Variants of a minibinder against a Mov34/MPN/PAD-1 family protein

The starting design was a 92-residue minibinder that laid a long loop and a short strand across a Mov34/MPN/PAD-1 family protein from Pseudomonadaceae, with helices gripping at either end. All structures were computed, and every verdict on binding came from a predicted interface score, not a measurement.

Starting design: VNPANLRIAQLLFPDKSEEELEAMIREFGTDNIAVLSKLDRKAGGGRVVPINGLPPGEPAPLIPTRSLVEPKNNDPYDRAQLEKELAEFLAD

Target: MQPLALMDSVSGRLVFVNSSVMELVTRYRQAGKKDSESGGILIGIRRGEHFEVTAATMPQISDKRSRFRFERVEKGHSDLLKRHWVESKGEQNYLGEWHTHPEDYPSPSTLDLSEWQRAATHHKSSLIMIIVGRRANYFSLVTRRDISPLHVVL

Folding the sequences together gives this model.
């Protein structure tokens, strides 16, 4: 799988997603009618105004999963984040969230939008959000005030 | 040189010629965007920036997040499942 490069056309900010991240999150694609939503956090490096997504966490045992719902709790994900942060000597940190939808061409729900802005407000940071659909993915850059779709620049 | 990596390099280093960028990509042996992203950029890229602007000293404290999708099909099974999941969601 090739690495992915994305851009927010308004700000010119770039988001690079390592192939290992896309390989991991696409394994959870809701291809079957009974498949639950999955999700986790995105981890990586902020480089100036740009982002490099280097890792993602998998669903953790304490998360709540069903076909139309995913609830990510801190447990498990926080421990994995700390490990990446320690091993990278503080370079890798939280960049955002990913989850799946049982849709071919996903778009964020009203709840997704409000949860994303709540996370961006809490972290006082721009965040990267990925929704994995059955045939396509949705990517956005989220701030406290705006949610901007990211475009593939490859 | 992979054209996708060249395009990314042009965006990261807009002041370098295509020939310079191709030489850099060959030297670092890279379809590997992470190596390219470690190179300094005059446009402000490359420096590691802590989350929230605070000095680095800890991983970001996470909060829980939720996702709920609202399917637009008429399958009775999906409608029953959605209704159950909405009821559980609202009870939280």
């Amino acid at each position: 799988m090739q690495p992915l490069a994305l851009m927010d056309s308004v700000s010119g900010r770039l988001v690079f997603v390592n192939s290992s991240v896309m390989e991991l999150v696409t394994r959870y694609r809701q291809a079957g009618k009974k498949d639950s939503e999955s999700g986790g956090i995105l981890i990586g490096i902020r480089r100036g105004e740009h982002f490099e997504v280097t890792a993602a966490t998998m669903p953790q045992i304490s998360d709540k999963r069903s076909r139309f719902r995913f609830e990510r709790v801190e447990k498990g994900h926080s421990d994995l984040l700390k490990r990446h942060w320690v091993e990278s000597k503080g370079e890798q940190n939280y960049l955002g969230e990913w989850h799946t939808h049982p849709e071919d061409y996903p778009s964020p729900s009203t709840l997704d939008l409000s949860e994303w802005q709540r996370a961006a407000t809490h972290h006082k940071s721009s965040l990267i959000m990925i929704i994995v659909g059955r045939r396509a993915n949705y990517f956005s850059l989220v701030t406290r005030r705006d949610i901007s779709p990211l475009h593939v620049v490859l | 040189v992979n054209p996708a990596n060249l395009r990314i390099a042009q965006l990261l280093f807009p002041d370098k010629s295509e020939e310079e960028l191709e030489a850099m990509i060959r030297e670092f042996g890279t379809d590997n965007i992470a190596v390219l992203s470690k190179l300094d950029r005059k446009a402000g890229g490359g420096r590691v920036v802590p989350i929230n602007g605070l000095p680095p000293g800890e991983p970001a404290p996470l909060i829980p997040t939720r996702s709920l999708v609202e399917p637009k099909n008429n399958d009775p099974y999906d409608r029953a499942q959605l209704e159950k999941e909405l009821a559980e969601f609202l009870a939280d």

The binder's strand, Thr65 to Leu68, paired with the target backbone at Phe70 and Arg72. Its early helices covered target Leu14 and Phe16, and its C-terminal helix leaned on target Phe68. Each variant was compared with the parent sequence, the best design up to that point.

P61K+I63R was predicted to be tolerated, without displacing the parent sequence. Binder Pro61 and Ile63 had made backbone hydrogen bonds to target His122 and Arg72, respectively, and the isoleucine had rested against Arg118, Ala119 and His122. The variant could not be placed reliably, so the tolerance went unexplained.

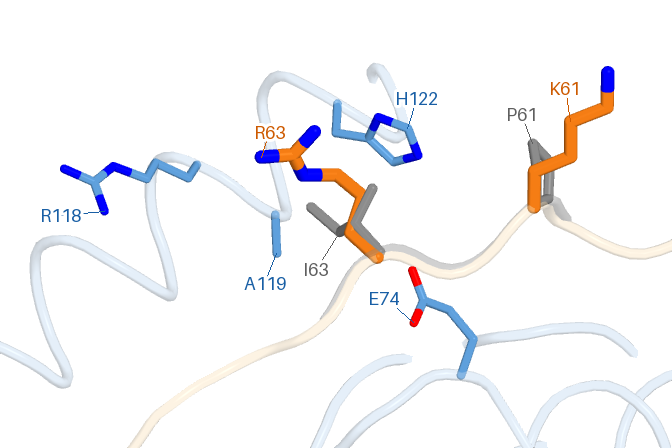
P61K+I63R near target Arg118 and His122, with old side chains gray, new ones orange and target residues blue. Each close-up shows one of several predicted models, with close polar atoms joined by dashes; a bond that most other predictions lack is treated as absent in the text.

With E85Q, the modelled interaction got weaker. Binder Glu85 had hydrogen-bonded to target Ser66 and the backbone of Arg67, Phe68 and Arg69. The new pose was uncertain, but a neutral amide probably suited that loop less well than a carboxylate, which accepts hydrogen bonds through both oxygens.

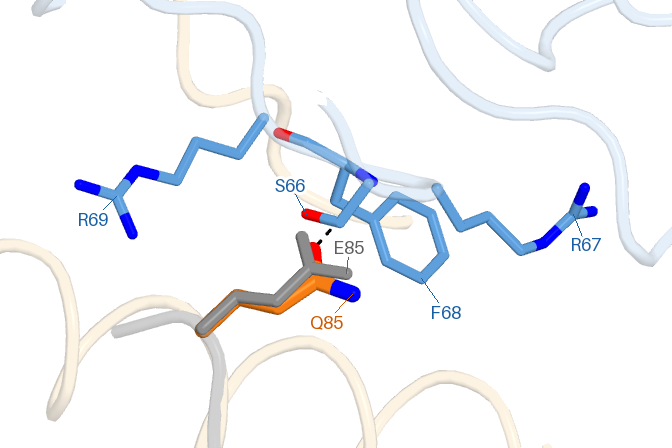
E85Q beside target Ser66 to Arg69.

D40L+S67Y was far superior by the score and became the parent sequence. Binder Asp40 had lacked a steady partner, whereas leucine settled against target Phe16, Arg47, His50 and Glu52. At binder position 67, tyrosine traded serine's hydrogen bonds to target Glu37, His99 and Asp112 for bonding to Glu97 and packing against His99, Asp112 and Trp116. Both edits plausibly buried more surface, though neither was tested alone.

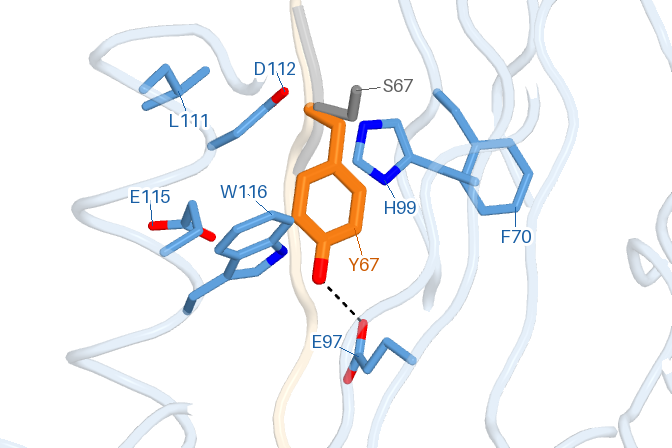
S67Y among target Glu97, His99, Asp112 and Trp116.

R47K+V69Y left the modelled interaction about the same and was not kept. Binder Lys47 preserved arginine's backbone bond to target Gly48. Binder Tyr69 retained valine's contacts with target Phe68, His101 and Pro102, while adding contact with Glu103 and a backbone bond to Glu37.

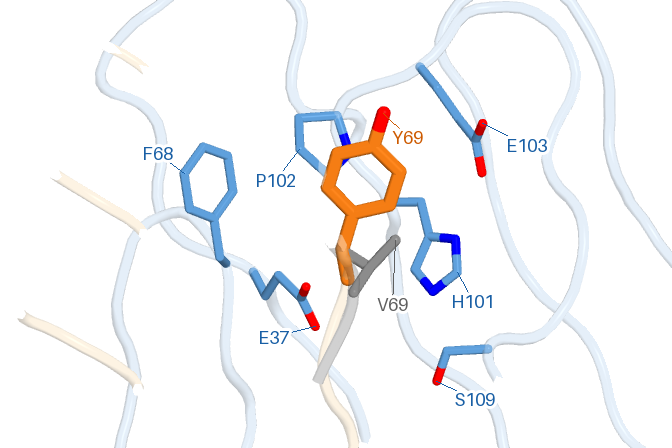
V69Y near target Phe68, His101, Pro102 and Glu103.

R47H+A60I was predicted to be damaging. Binder His47 lost the backbone bond to target Gly48. Binder Ile60 kept alanine's bond to target Asn93 and added packing against Tyr94 and His123, but nearby binder Asn52 and Glu58 lost backbone bonds. Either edit could have unsettled the loop.

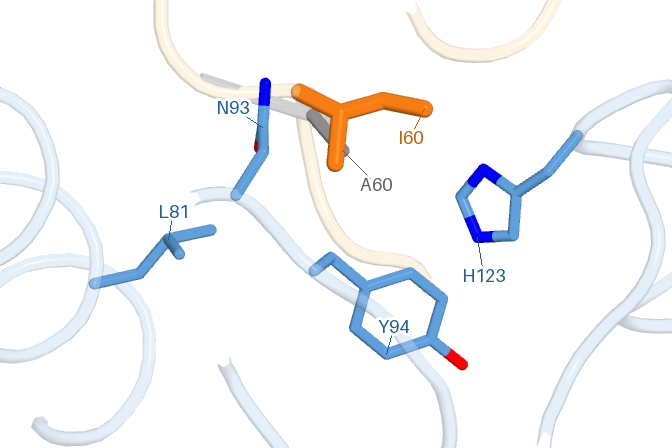
A60I beside target Asn93, Tyr94 and His123.

V69Y alone was level with the parent sequence by the score and was set aside. The tyrosine again reached target Glu37 and Glu103, while binder Asp75 lost its salt bridge to target Lys33. Valine apparently supplied enough bulk already.

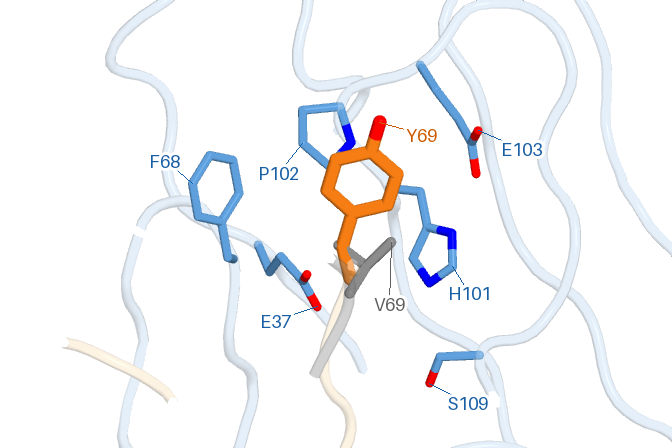
V69Y with target Glu37, Phe68 and His101 to Glu103.

D75Q was predicted to be tolerated, and the parent sequence stood. Binder Asp75's salt bridge to target Lys33 gave way to a glutamine that only grazed Glu103 and Asp104. Neighbouring contacts rearranged around target Arg67 and Phe68, and the bridge seemed dispensable.

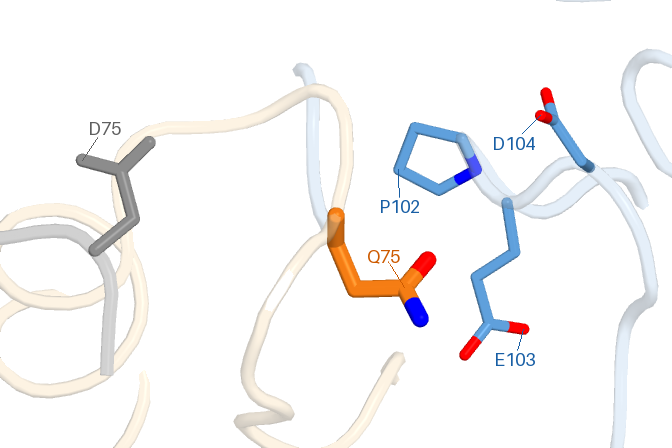
D75Q near target Glu103 and Asp104, with the old binder laid onto the new pose.

Y77E made the modelled interaction stronger and was carried forward. Binder Tyr77 had lain against target Lys33; glutamate merely brushed Lys33 and Lys34, while binder Gln81 gained contact with target Arg67. A negative charge near these lysines may have helped even without a salt bridge, since charges attract at a distance.

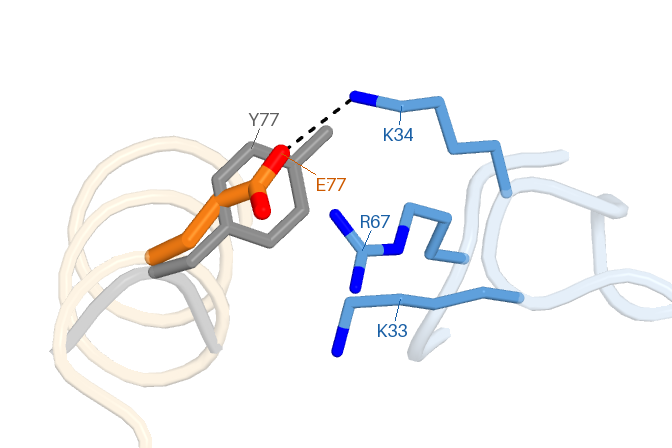
Y77E near target Lys33, Lys34 and Arg67.

N52S+L62H was comparable by the score and was not retained. Binder Ser52 stayed beside target Lys124 and Ser125 but lacked asparagine's backbone pairing with His123. Binder Leu62 had nestled among target Ile41, Leu81 and Tyr94, whereas histidine hydrogen-bonded to Arg72 and the Glu74 backbone. Polar bonds may have offset the lost packing.

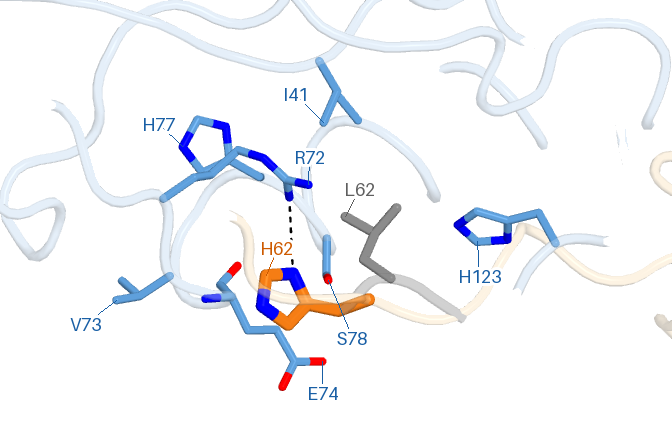
L62H among target Ile41, Arg72, Val73 and Glu74.

With N52L+Y67I, the modelled interaction got much weaker. Binder Leu52 lost the backbone bonds to target His123 and Ser125. Binder Ile67 still paired with target Phe70 but gave up tyrosine's bond to Glu97 and its reach to Glu115 and Trp116. Isoleucine is shorter and has no hydroxyl, which fitted those losses, although either edit could have caused the fall.

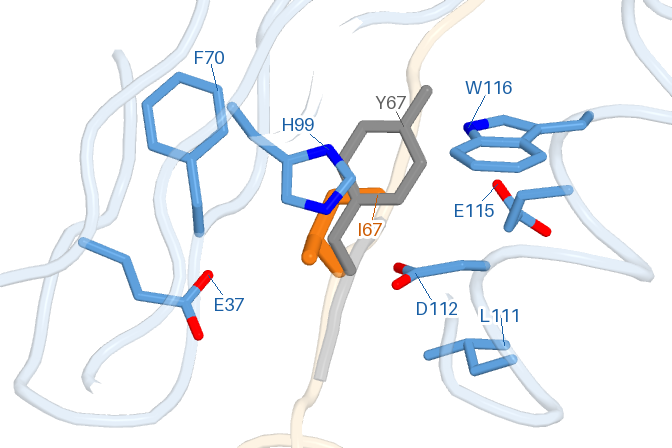
Y67I near target Phe70, His99, Asp112 and Trp116.

D75T+E77R was inferior by the score. Neither new residue held a steady contact, and target Lys33 lost its salt bridges to binder positions 75 and 78. Because removing Asp75's charge had earlier mattered little, placing arginine near the target's lysines was a plausible cause, though not an isolated one.

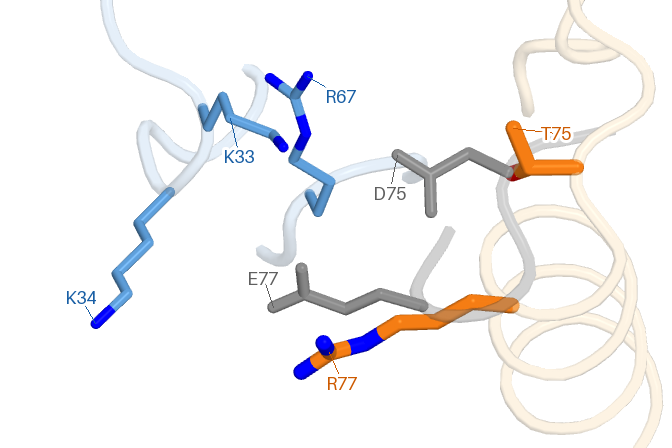
D75T+E77R near target Lys33, Lys34 and Arg67.

Y67Q+L68F was predicted to be damaging. Binder Gln67 retained target Phe70 and His99 as partners but lost Glu97, Asp112, Glu115 and Trp116. Binder Phe68 touched target Arg69 and Leu111 as leucine had, without the backbone bond to Asp112. The result again suggested a role for the tyrosine ring, with the companion edit clouding the inference.

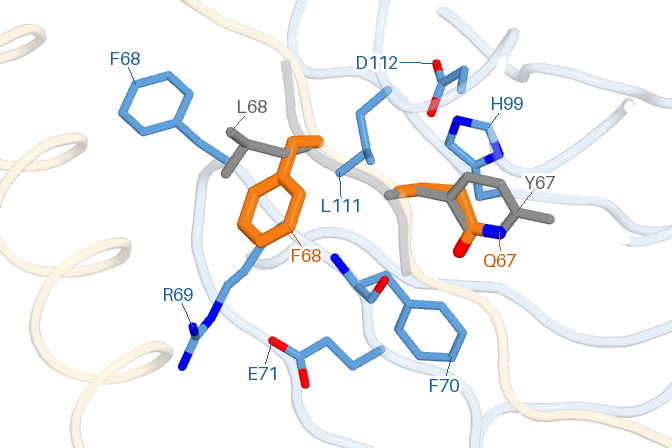
Y67Q+L68F beside target Arg69, Phe70, His99 and Leu111.

P56H+P71W was far inferior by the score. Binder position 56 had little contact before or after. Binder Pro71 had rested on target Phe68, and tryptophan extended to His101, Pro102 and Glu103. The pose shifted, however, and the binder's long loop lost contacts with target Gly48 and Tyr94. The added bulk, or the loss of either rigid proline, may have disturbed the fit.

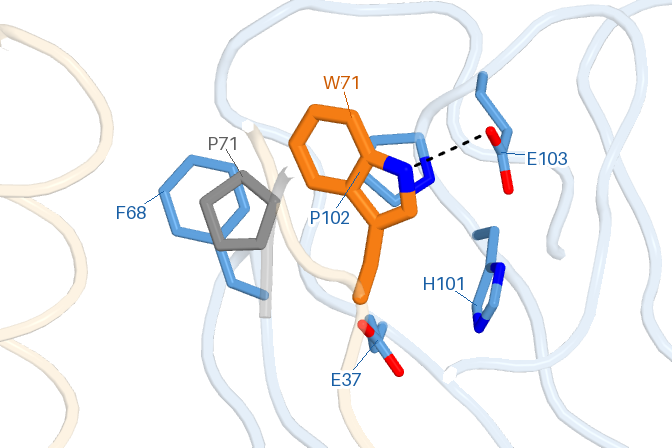
P71W near target Phe68 and His101 to Glu103, with the old binder laid onto the new pose.

L11F+S37T weakened the modelled interaction. Binder Phe11 exchanged leucine's contact with target Leu14 for Met7 while keeping Val153, and binder Thr37 preserved serine's hydrogen bond to target Glu52. These modest changes did not clearly explain the decline.

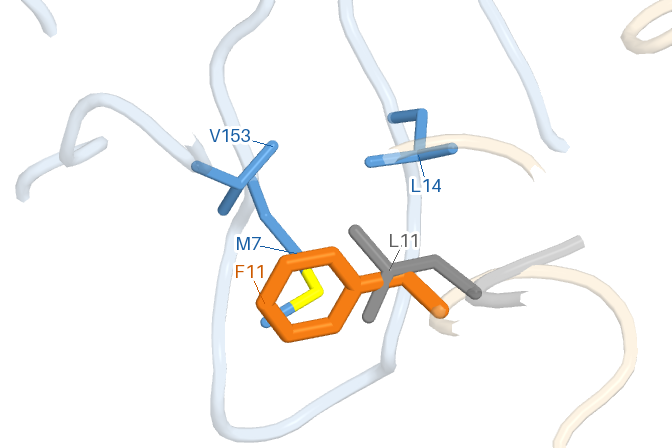
L11F among target Met7, Leu14 and Val153.

I33Q+L82F was predicted to be advantageous and was kept. Binder Ile33 had scarcely reached target Pro3, whereas glutamine lay against Pro3 and Asn18 and hydrogen-bonded to the Ser19 backbone. Binder Phe82 met target Phe68, as leucine had. The new polar bond, the meeting of aromatic rings, or both may have helped.

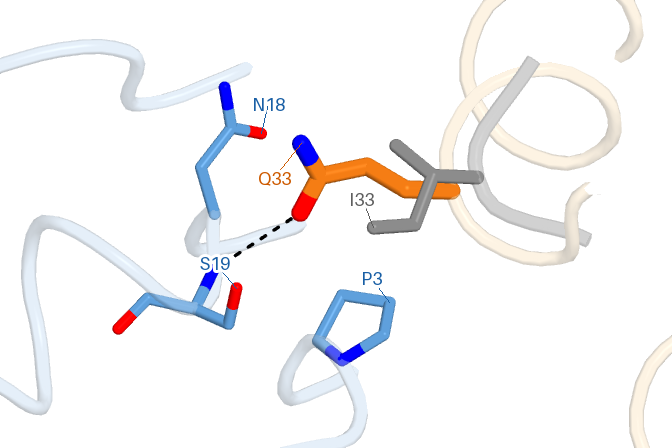
I33Q beside target Pro3, Asn18 and Ser19.

The best design overall carried I33Q+D40L+S67Y+Y77E+L82F. It was far superior to the start by the score, and its interface was predicted with confidence.

Final design: VNPANLRIAQLLFPDKSEEELEAMIREFGTDNQAVLSKLLRKAGGGRVVPINGLPPGEPAPLIPTRYLVEPKNNDPEDRAQFEKELAEFLAD

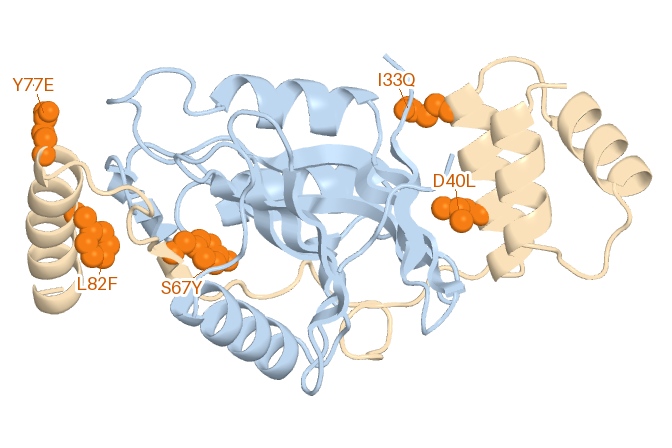
The whole final complex, with the target pale blue, the binder pale orange and side chains that differ from the start as orange spheres.

The predictions favored a binder strand paired with target Phe70 and Arg72, carrying a large, hydrogen-bonding aromatic at position 67 to reach target Glu97 and Trp116, together with a hydrophobic residue at 40 against target Phe16. They favored glutamate at binder position 85 for the target's Ser66 loop, and at 77 near its lysines. Binder Gln33 and Phe82 were favored as a pair, while extra bulk at 69 brought nothing.

The changes to avoid, by the same predictions, were neutralizing binder Glu85 and, on the evidence of paired edits only, shortening Tyr67, putting a positive charge at 77, enlarging Leu11 or Pro71, and disturbing the backbone bonds of the long loop.